Researcher: The target is the large ribosomal subunit protein bL17 from Metamycoplasma arthritidis, possibly one domain of it. The binder is a 67-residue minibinder.
Target sequence: MANPKQVFRRNTEWWNHVERSLVTDLLIHGEIKTTLERAKRIKSKAEKMITLGKLNTLASRRQALKYLRLIPSKVANKDSVQYLFDTIAPKYKNRAGGYTRIIKIQNRAGDNAKMALIQLV
Starting binder sequence: SREEEVHELKKKAAMLLLQYIRGLAPDPEETKRRLYATIEEARRVAGGIKGALADLKEMEDMVAVNE

The predicted pose of the binder on its target:
Amino acid sequence: MANPKQVFRRNTEWWNHVERSLVTDLLIHGEIKTTLERAKRIKSKAEKMITLGKLNTLASRRQALKYLRLIPSKVANKDSVQYLFDTIAPKYKNRAGGYTRIIKIQNRAGDNAKMALIQLV
Amino acid sequence: SREEEVHELKKKAAMLLLQYIRGLAPDPEETKRRLYATIEEARRVAGGIKGALADLKEMEDMVAVNE
């Protein structure tokens, strides 16, 4: 049995930071480009955030605050959590799920990793 | 240690990657150049650390997606 306590967690810290920023960008701007592998995780996280926004409780707001990043943009004249709860989530009040979609795209370079576009539905 | 050095280089690369992707870099071409240089240095220091090489390749892929 392996001893997992010495896994160097710092090796993934930088993707958590990037991931949270990209999820925030997706919610604010409605669309992002990333690799296909990362797109699946970003889709999952974004849909969880929208579900939190639909619940609209103090607990769900706290969870969103822990995850989302502030975005310096005029669209986020409010912080990102306020935008999620006041603007994004209400659009989906009558939809049970599937708030995003992944579209595979091909990079012009041709031999790079598979790429994807993620959009709010 | 090498692992700590690779970790710090990956953090630097992640910051540059986000600046580039989000269009926040004052000079996008210089930011991209610095990002690739940081990735190359991290790759050299990482040697046989498997997870590090895969992560560095992913960063390169993210740059390509946004070129």
What does the site look like?

Modeller: Two binder helices, 1 and 3, cover it. On the target, a helix offers Phe8, Trp14, Trp15, His17, Val18, Ser21 and Asp25; a neighbouring loop adds Arg10 and Asn11; strands supply Lys33, Thr34, Thr35 and Met115. The surface is therefore greasy and aromatic in the middle, with charges around it. Nothing here is measured: the structures and every effect on binding are a model's predictions. The starting design serves as the baseline.

Researcher: Does binding survive Glu4Lys plus Lys10Asp intact?

Modeller: No, it is predicted to weaken greatly, so the baseline stays. Both residues sit on helix 1. Glu4 has no steady target contact, while Lys10 lies against the target's Trp14. In the variant neither new side chain can be placed with confidence. Swapping two charges at once may disturb the helix, but the pair can't be separated.

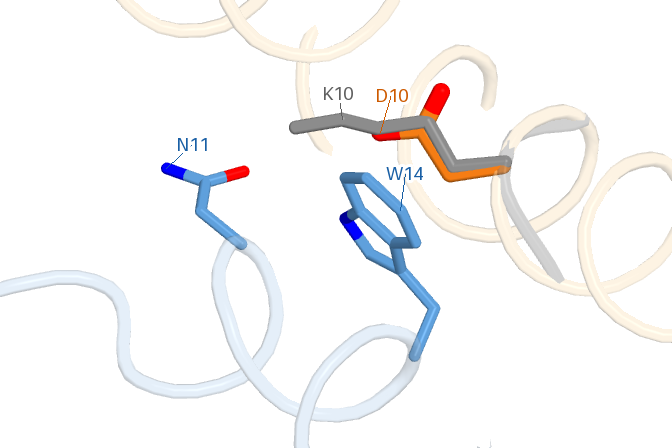
Close-up of Lys10Asp laid onto the earlier design's pose, with the old side chain gray, the new one orange and the target's Asn11 and Trp14 blue. Only one of the repeated predictions is pictured each time, with dashes for its possible hydrogen bonds; a bond that most other predictions lack is treated as absent in the text.

Researcher: Briefly: Val65His, and binding?

Modeller: Badly impaired, by prediction, and the baseline stands. Val65, on helix 3, touches the target's Lys33, Thr34 and Met115. His65 has no dependable placement. A likely reason is that a bulkier, more polar ring replaces a compact greasy side chain.

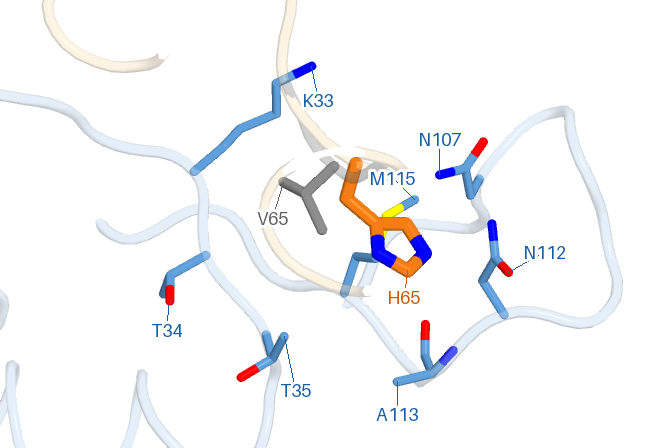
Close-up of Val65His laid onto the earlier design's pose, with target residues Lys33, Thr34, Thr35, Asn107, Asn112, Ala113 and Met115.

Researcher: Is binding to the target lower or higher after His7Glu plus Asp55Phe?

Modeller: Much lower, the model expects, so neither mutation is kept. His7 on helix 1 touches the target's Glu13, and Asp55 on helix 3 touches Trp14. Neither replacement settles reliably. Glu7 would bring a negative charge towards Glu13, a plausible source of repulsion, though Phe55 could equally be at fault.

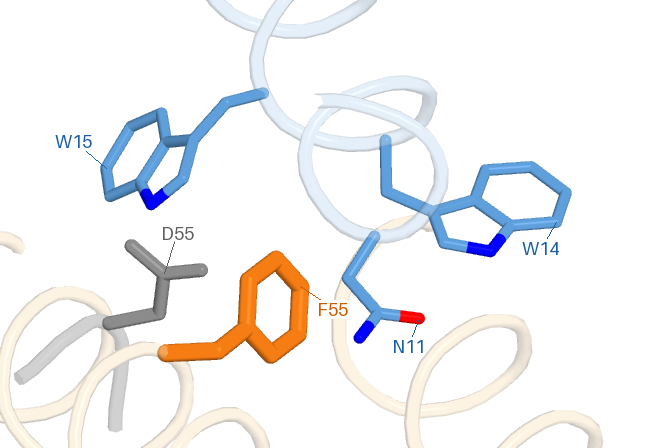
Close-up of Asp55Phe, with target residues Asn11, Trp14 and Trp15.

Researcher: With His7Gln plus Val65Gln, is binding tightened or loosened?

Modeller: Loosened considerably, by the look of the prediction; the baseline is unchanged. His7 again gives up its contact with the target's Glu13, and Val65 its contacts with Lys33, Thr34 and Met115, with no trustworthy placement for either glutamine. Putting a polar side chain where valine meets Met115 probably costs something, but the share due to each mutation is unknown.

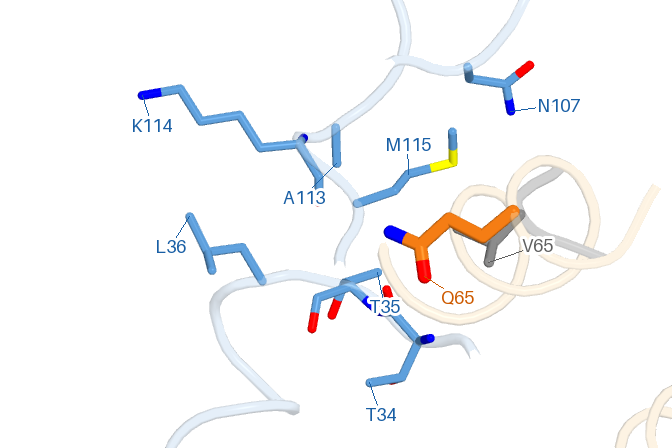
Close-up of Val65Gln laid onto the earlier design's pose, with target residues Thr34, Thr35, Leu36, Asn107, Ala113, Lys114 and Met115.

Researcher: Would the His7Tyr plus Ala14Val variant bind better or worse than the baseline?

Modeller: Better, according to the model, and it becomes the new baseline. Tyr7 now rests on the target's Trp14 where His7 touched Glu13, and Val14 keeps Ala14's contact with Trp14. Nearby, the binder's Leu17 reaches Trp15 and Ala52 reaches Phe8. More aromatic and greasy surface against the tryptophans probably helps, though the two mutations aren't tested apart.

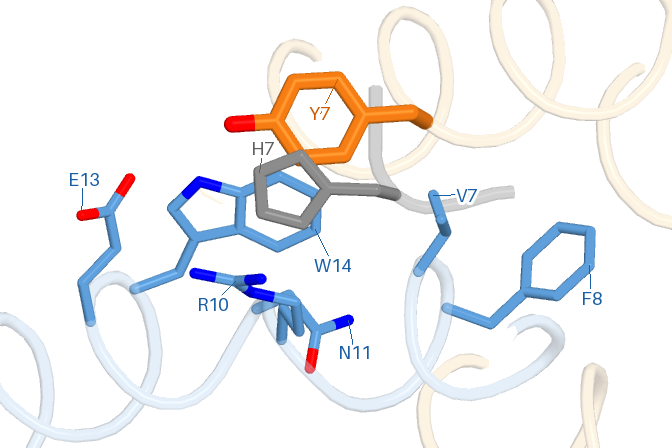
Close-up of His7Tyr, with target residues Val7, Phe8, Arg10, Asn11, Glu13 and Trp14.

Researcher: Does binding survive Lys10Gly plus Ile49Asn intact?

Modeller: Yes, and it is predicted to improve; both mutations carry forward. Lys10 touches the target's Trp14, whereas Gly10 only grazes it. Ile49, in a loop, has no steady contact, and Asn49 comes just within reach of Val7. Meanwhile Val14 gains His17 and Val18, and Leu18 regains Ser21. These shifts fit the gain, but the direct contacts of the two new residues don't explain it.

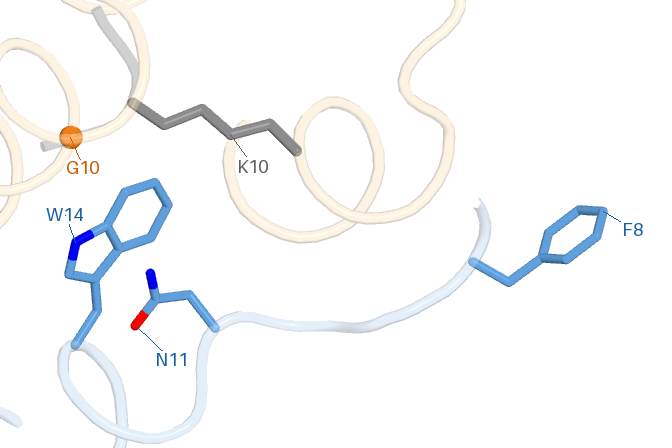
Close-up of Lys10Gly, with target residues Phe8, Asn11 and Trp14.

Researcher: Briefly: Lys11Arg plus Val14Ala, and binding?

Modeller: Strongly impaired, in the model's view, so the baseline keeps Lys11 and Val14. Arg11 lies on the target's Trp14, which Lys11 scarcely reaches. Ala14 keeps Trp14 but loses His17 and Val18, and the whole binder shifts. The smaller alanine presumably fills less of the greasy surface, though Arg11 may contribute.

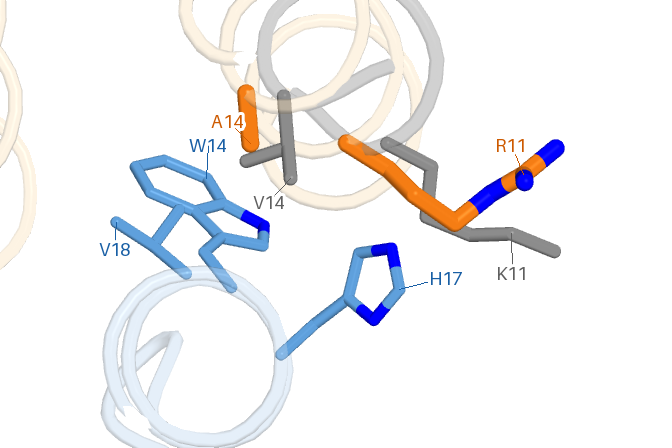
Close-up of Val14Ala and Lys11Arg, with target residues Trp14, His17 and Val18.

Researcher: Is binding lower or higher after Arg22Gln plus Glu58Leu?

Modeller: Far lower, as predicted, and the baseline holds. Arg22 on helix 1 forms a salt bridge with the target's Asp25 and touches Ser21. Glu58 on helix 3 bridges Arg10 and Arg38 and lies on Trp15. Neither new residue has a reliable position. Both mutations remove a charge that has an opposite partner, which likely matters, but they can't be ranked.

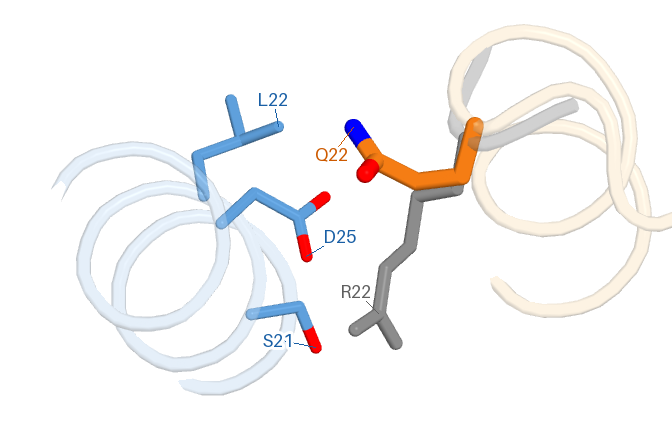
Close-up of Arg22Gln laid onto the earlier design's pose, with target residues Ser21, Leu22 and Asp25.

Researcher: With Asp55Gln plus Glu58Asp, is binding tightened or loosened?

Modeller: Loosened a great deal, the prediction suggests; neither is adopted. In the current baseline Asp55 bridges the target's Arg10, hydrogen-bonds to Trp15 and the Asn11 backbone, and touches both tryptophans. Gln55 still touches the tryptophans but loses the bridge and those hydrogen bonds. Asp58 keeps Arg38 but loses Arg10. Weaker charge pairing with Arg10 is the probable common thread.

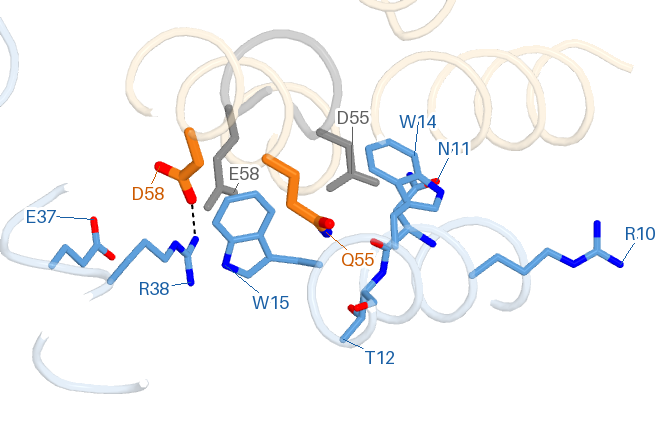
Close-up of Asp55Gln and Glu58Asp, with target residues Arg10, Asn11, Thr12, Trp14, Trp15, Glu37 and Arg38.

Researcher: Would the Lys50Phe plus Val65Glu variant bind better or worse than the baseline?

Modeller: Much worse, by the model's reckoning, so the baseline remains. Lys50 on helix 3 lies against the target's Phe8; Val65 touches Lys33, Thr34, Thr35 and Met115. Neither replacement is placed convincingly. A charged Glu65 is probably a poor match for Met115, even with Lys33 nearby, but Phe50 is not cleared.

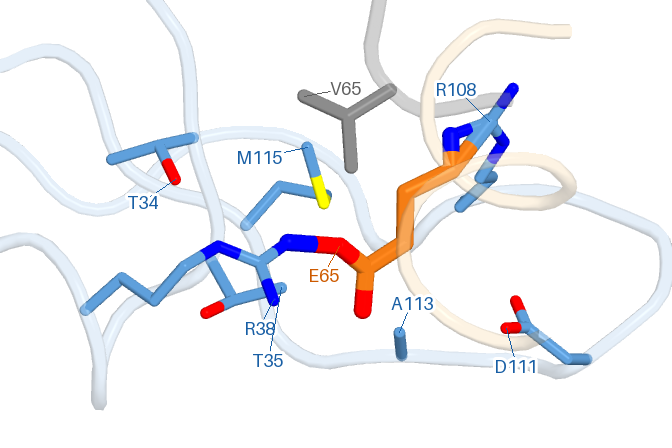
Close-up of Val65Glu, with target residues Thr34, Thr35, Arg38, Arg108, Asp111, Ala113 and Met115.

Researcher: Does binding survive Lys50Leu plus Asp55Tyr intact?

Modeller: No, it is predicted to weaken, though less drastically than with Lys50Phe plus Val65Glu. The baseline stays. Leu50 loses the target's Phe8. Tyr55 touches Asn11, Thr12, Trp14 and Trp15 and hydrogen-bonds to Thr12, but Asp55's bridge to Arg10 is gone, as is Glu58's. Extra aromatic contact seemingly doesn't repay the lost charge pairing.

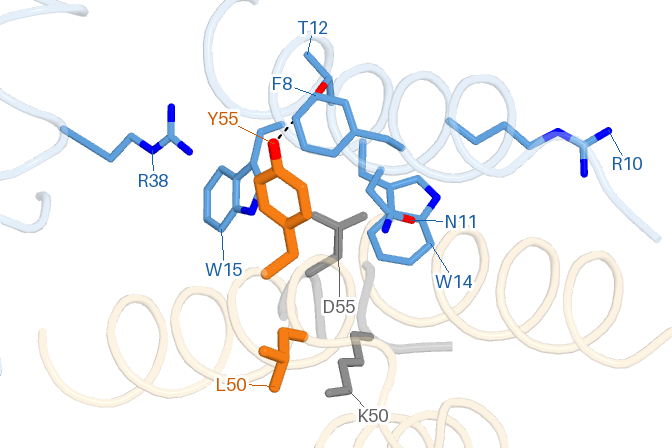
Close-up of Asp55Tyr and Lys50Leu, with target residues Phe8, Arg10, Asn11, Thr12, Trp14, Trp15 and Arg38.

Researcher: Briefly: Leu18Asn plus Arg22Gln, and binding?

Modeller: Severely impaired, on the model's evidence; both are dropped. Leu18 on helix 1 covers the target's His17, Val18 and Ser21, and Arg22 bridges Asp25. Neither new side chain is confidently located. Asn18 is more polar than leucine and Gln22 is uncharged, so either loss could plausibly contribute.

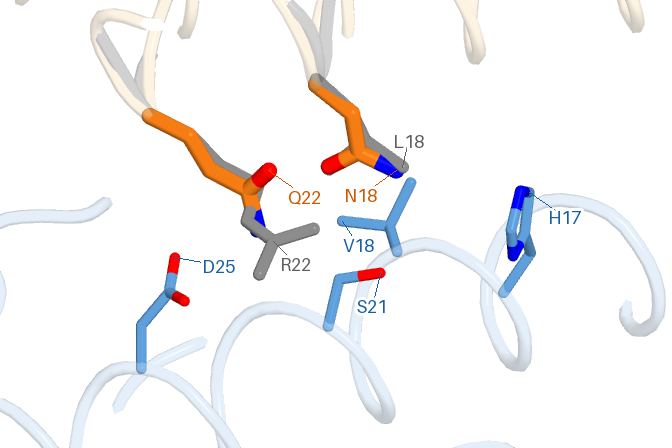
Close-up of Arg22Gln and Leu18Asn laid onto the earlier design's pose, with target residues His17, Val18, Ser21 and Asp25.

Researcher: Is binding lower or higher after Asp55Glu alone?

Modeller: Much lower, the model predicts, and Asp55 stays. Glu55 still touches the target's Trp14 and hydrogen-bonds to Trp15, but loses the Arg10 bridge and the hydrogen bond to the Asn11 backbone. The charge is the same, so the longer side chain is the likely problem. With no second mutation, the drop belongs to this position.

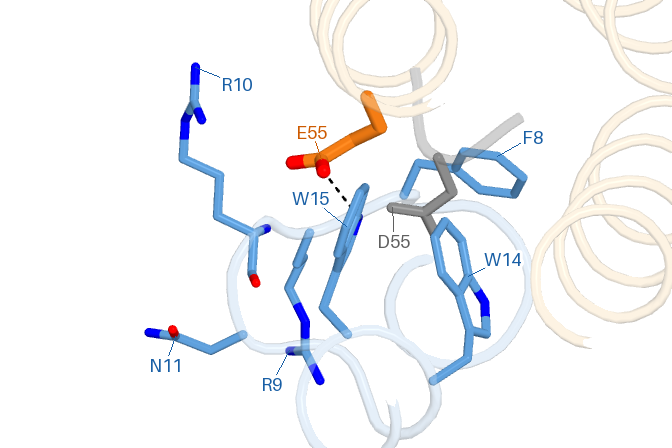
Close-up of Asp55Glu, with target residues Phe8, Arg9, Arg10, Asn11, Trp14 and Trp15.

Researcher: With Val6Trp plus Glu58Trp, is binding tightened or loosened?

Modeller: Loosened markedly, if the prediction holds; the baseline is kept. Trp6 touches the target's Phe8 and Trp14, which Val6 hardly reaches. Trp58 spreads over Trp15, Val18, Leu22, Thr35 and Arg38 and hydrogen-bonds to Thr35, yet Glu58's bridges to Arg10 and Arg38 vanish. The binder shifts, and Leu18 loses His17 and Val18. Added bulk probably can't replace the paired charge.

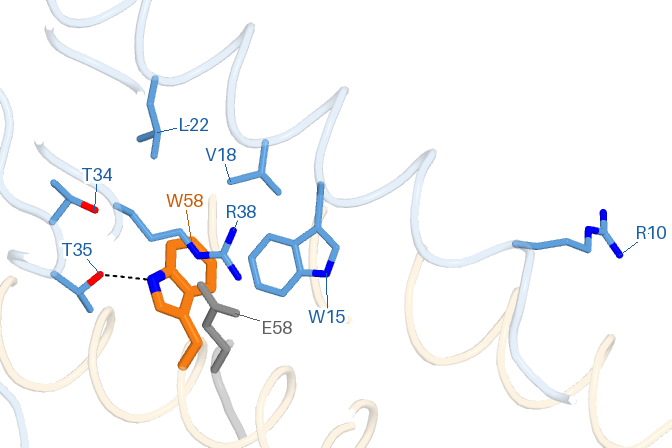
Close-up of Glu58Trp, with target residues Arg10, Trp15, Val18, Leu22, Thr34, Thr35 and Arg38.

Researcher: Would the Met15Arg variant bind better or worse than the baseline?

Modeller: Better, as modelled, and Arg15 joins the baseline. Neither Met15 nor Arg15, on helix 1, has a steady target contact. The one gain is elsewhere, where the binder's Met62 touches Thr35. The contacts don't really explain this improvement.

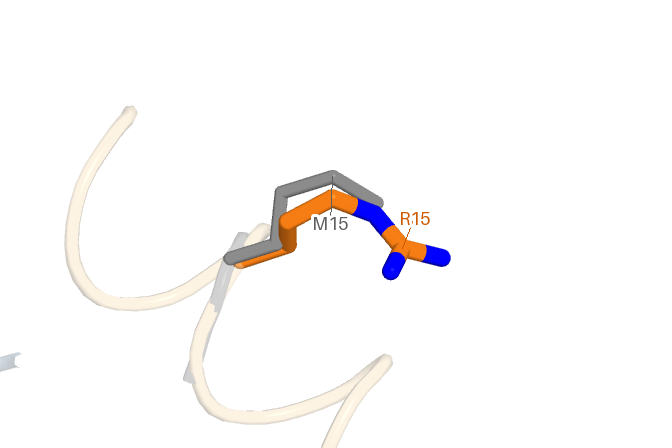
Close-up of Met15Arg, where no target residue is close enough to be drawn.

Researcher: Does binding survive Ile21Asn plus Asp61Asn intact?

Modeller: No, it is expected to weaken heavily, and the baseline is unchanged. Ile21 on helix 1 merely brushes the target's Leu22, and Asn21 has no steady contact. On helix 3, Asp61 touches Ala113, while Asn61 touches Arg108 instead. The binder shifts, Leu18 loses Val18, and Lys50 loses Phe8. That disruption fits the drop, but which mutation causes it is unclear.

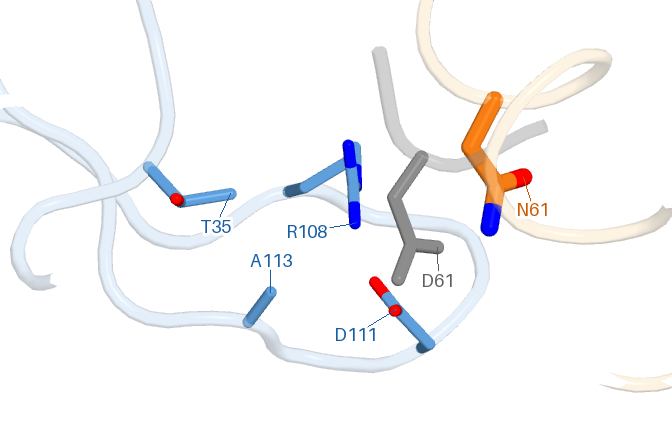
Close-up of Asp61Asn, with target residues Thr35, Arg108, Asp111 and Ala113.

Researcher: Which design stands at the end?

Modeller: The one carrying His7Tyr, Lys10Gly, Ala14Val, Met15Arg and Ile49Asn, predicted to bind far better than the start, with a confidently modelled interface.
Final binder sequence: SREEEVYELGKKAVRLLLQYIRGLAPDPEETKRRLYATIEEARRVAGGNKGALADLKEMEDMVAVNE

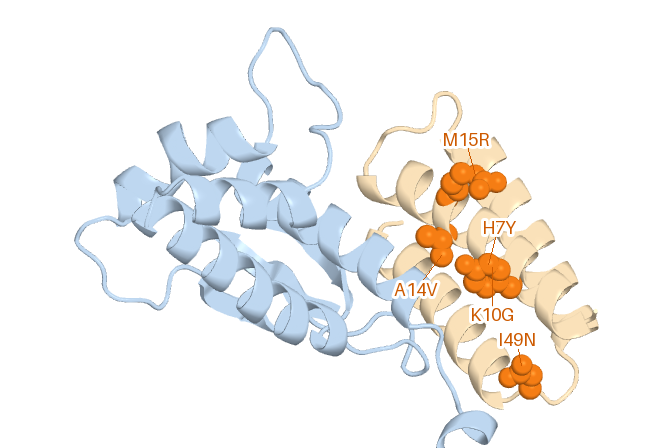
The whole final complex, with the target pale blue, the binder pale orange and the side chains that differ from the start shown as orange spheres.

Researcher: So what does this target want from a binder?

Modeller: The predictions favor a greasy core ringed by exact charge pairs. On helix 1, positions 14 and 18 want greasy side chains against the target's Trp14, His17 and Val18, and Tyr7 suits Trp14 and Glu13; all three lessons come from paired mutations. Position 22 appears to want arginine for Asp25, again from pairs only.

On helix 3, position 55 calls for aspartate: glutamate fails alone, and phenylalanine, glutamine and tyrosine fail in company. Glu58 seems best left to pair with Arg10 and Arg38, since leucine, aspartate and tryptophan all accompany losses. Position 65 wants a compact greasy residue by Thr34 and Met115; histidine fails alone, glutamine and glutamate in pairs.

Avoid polar side chains in the greasy patches, and avoid trading paired charges for bulk. Gains at positions 10, 15 and 49 are worth keeping, but their contacts offer no clear rule.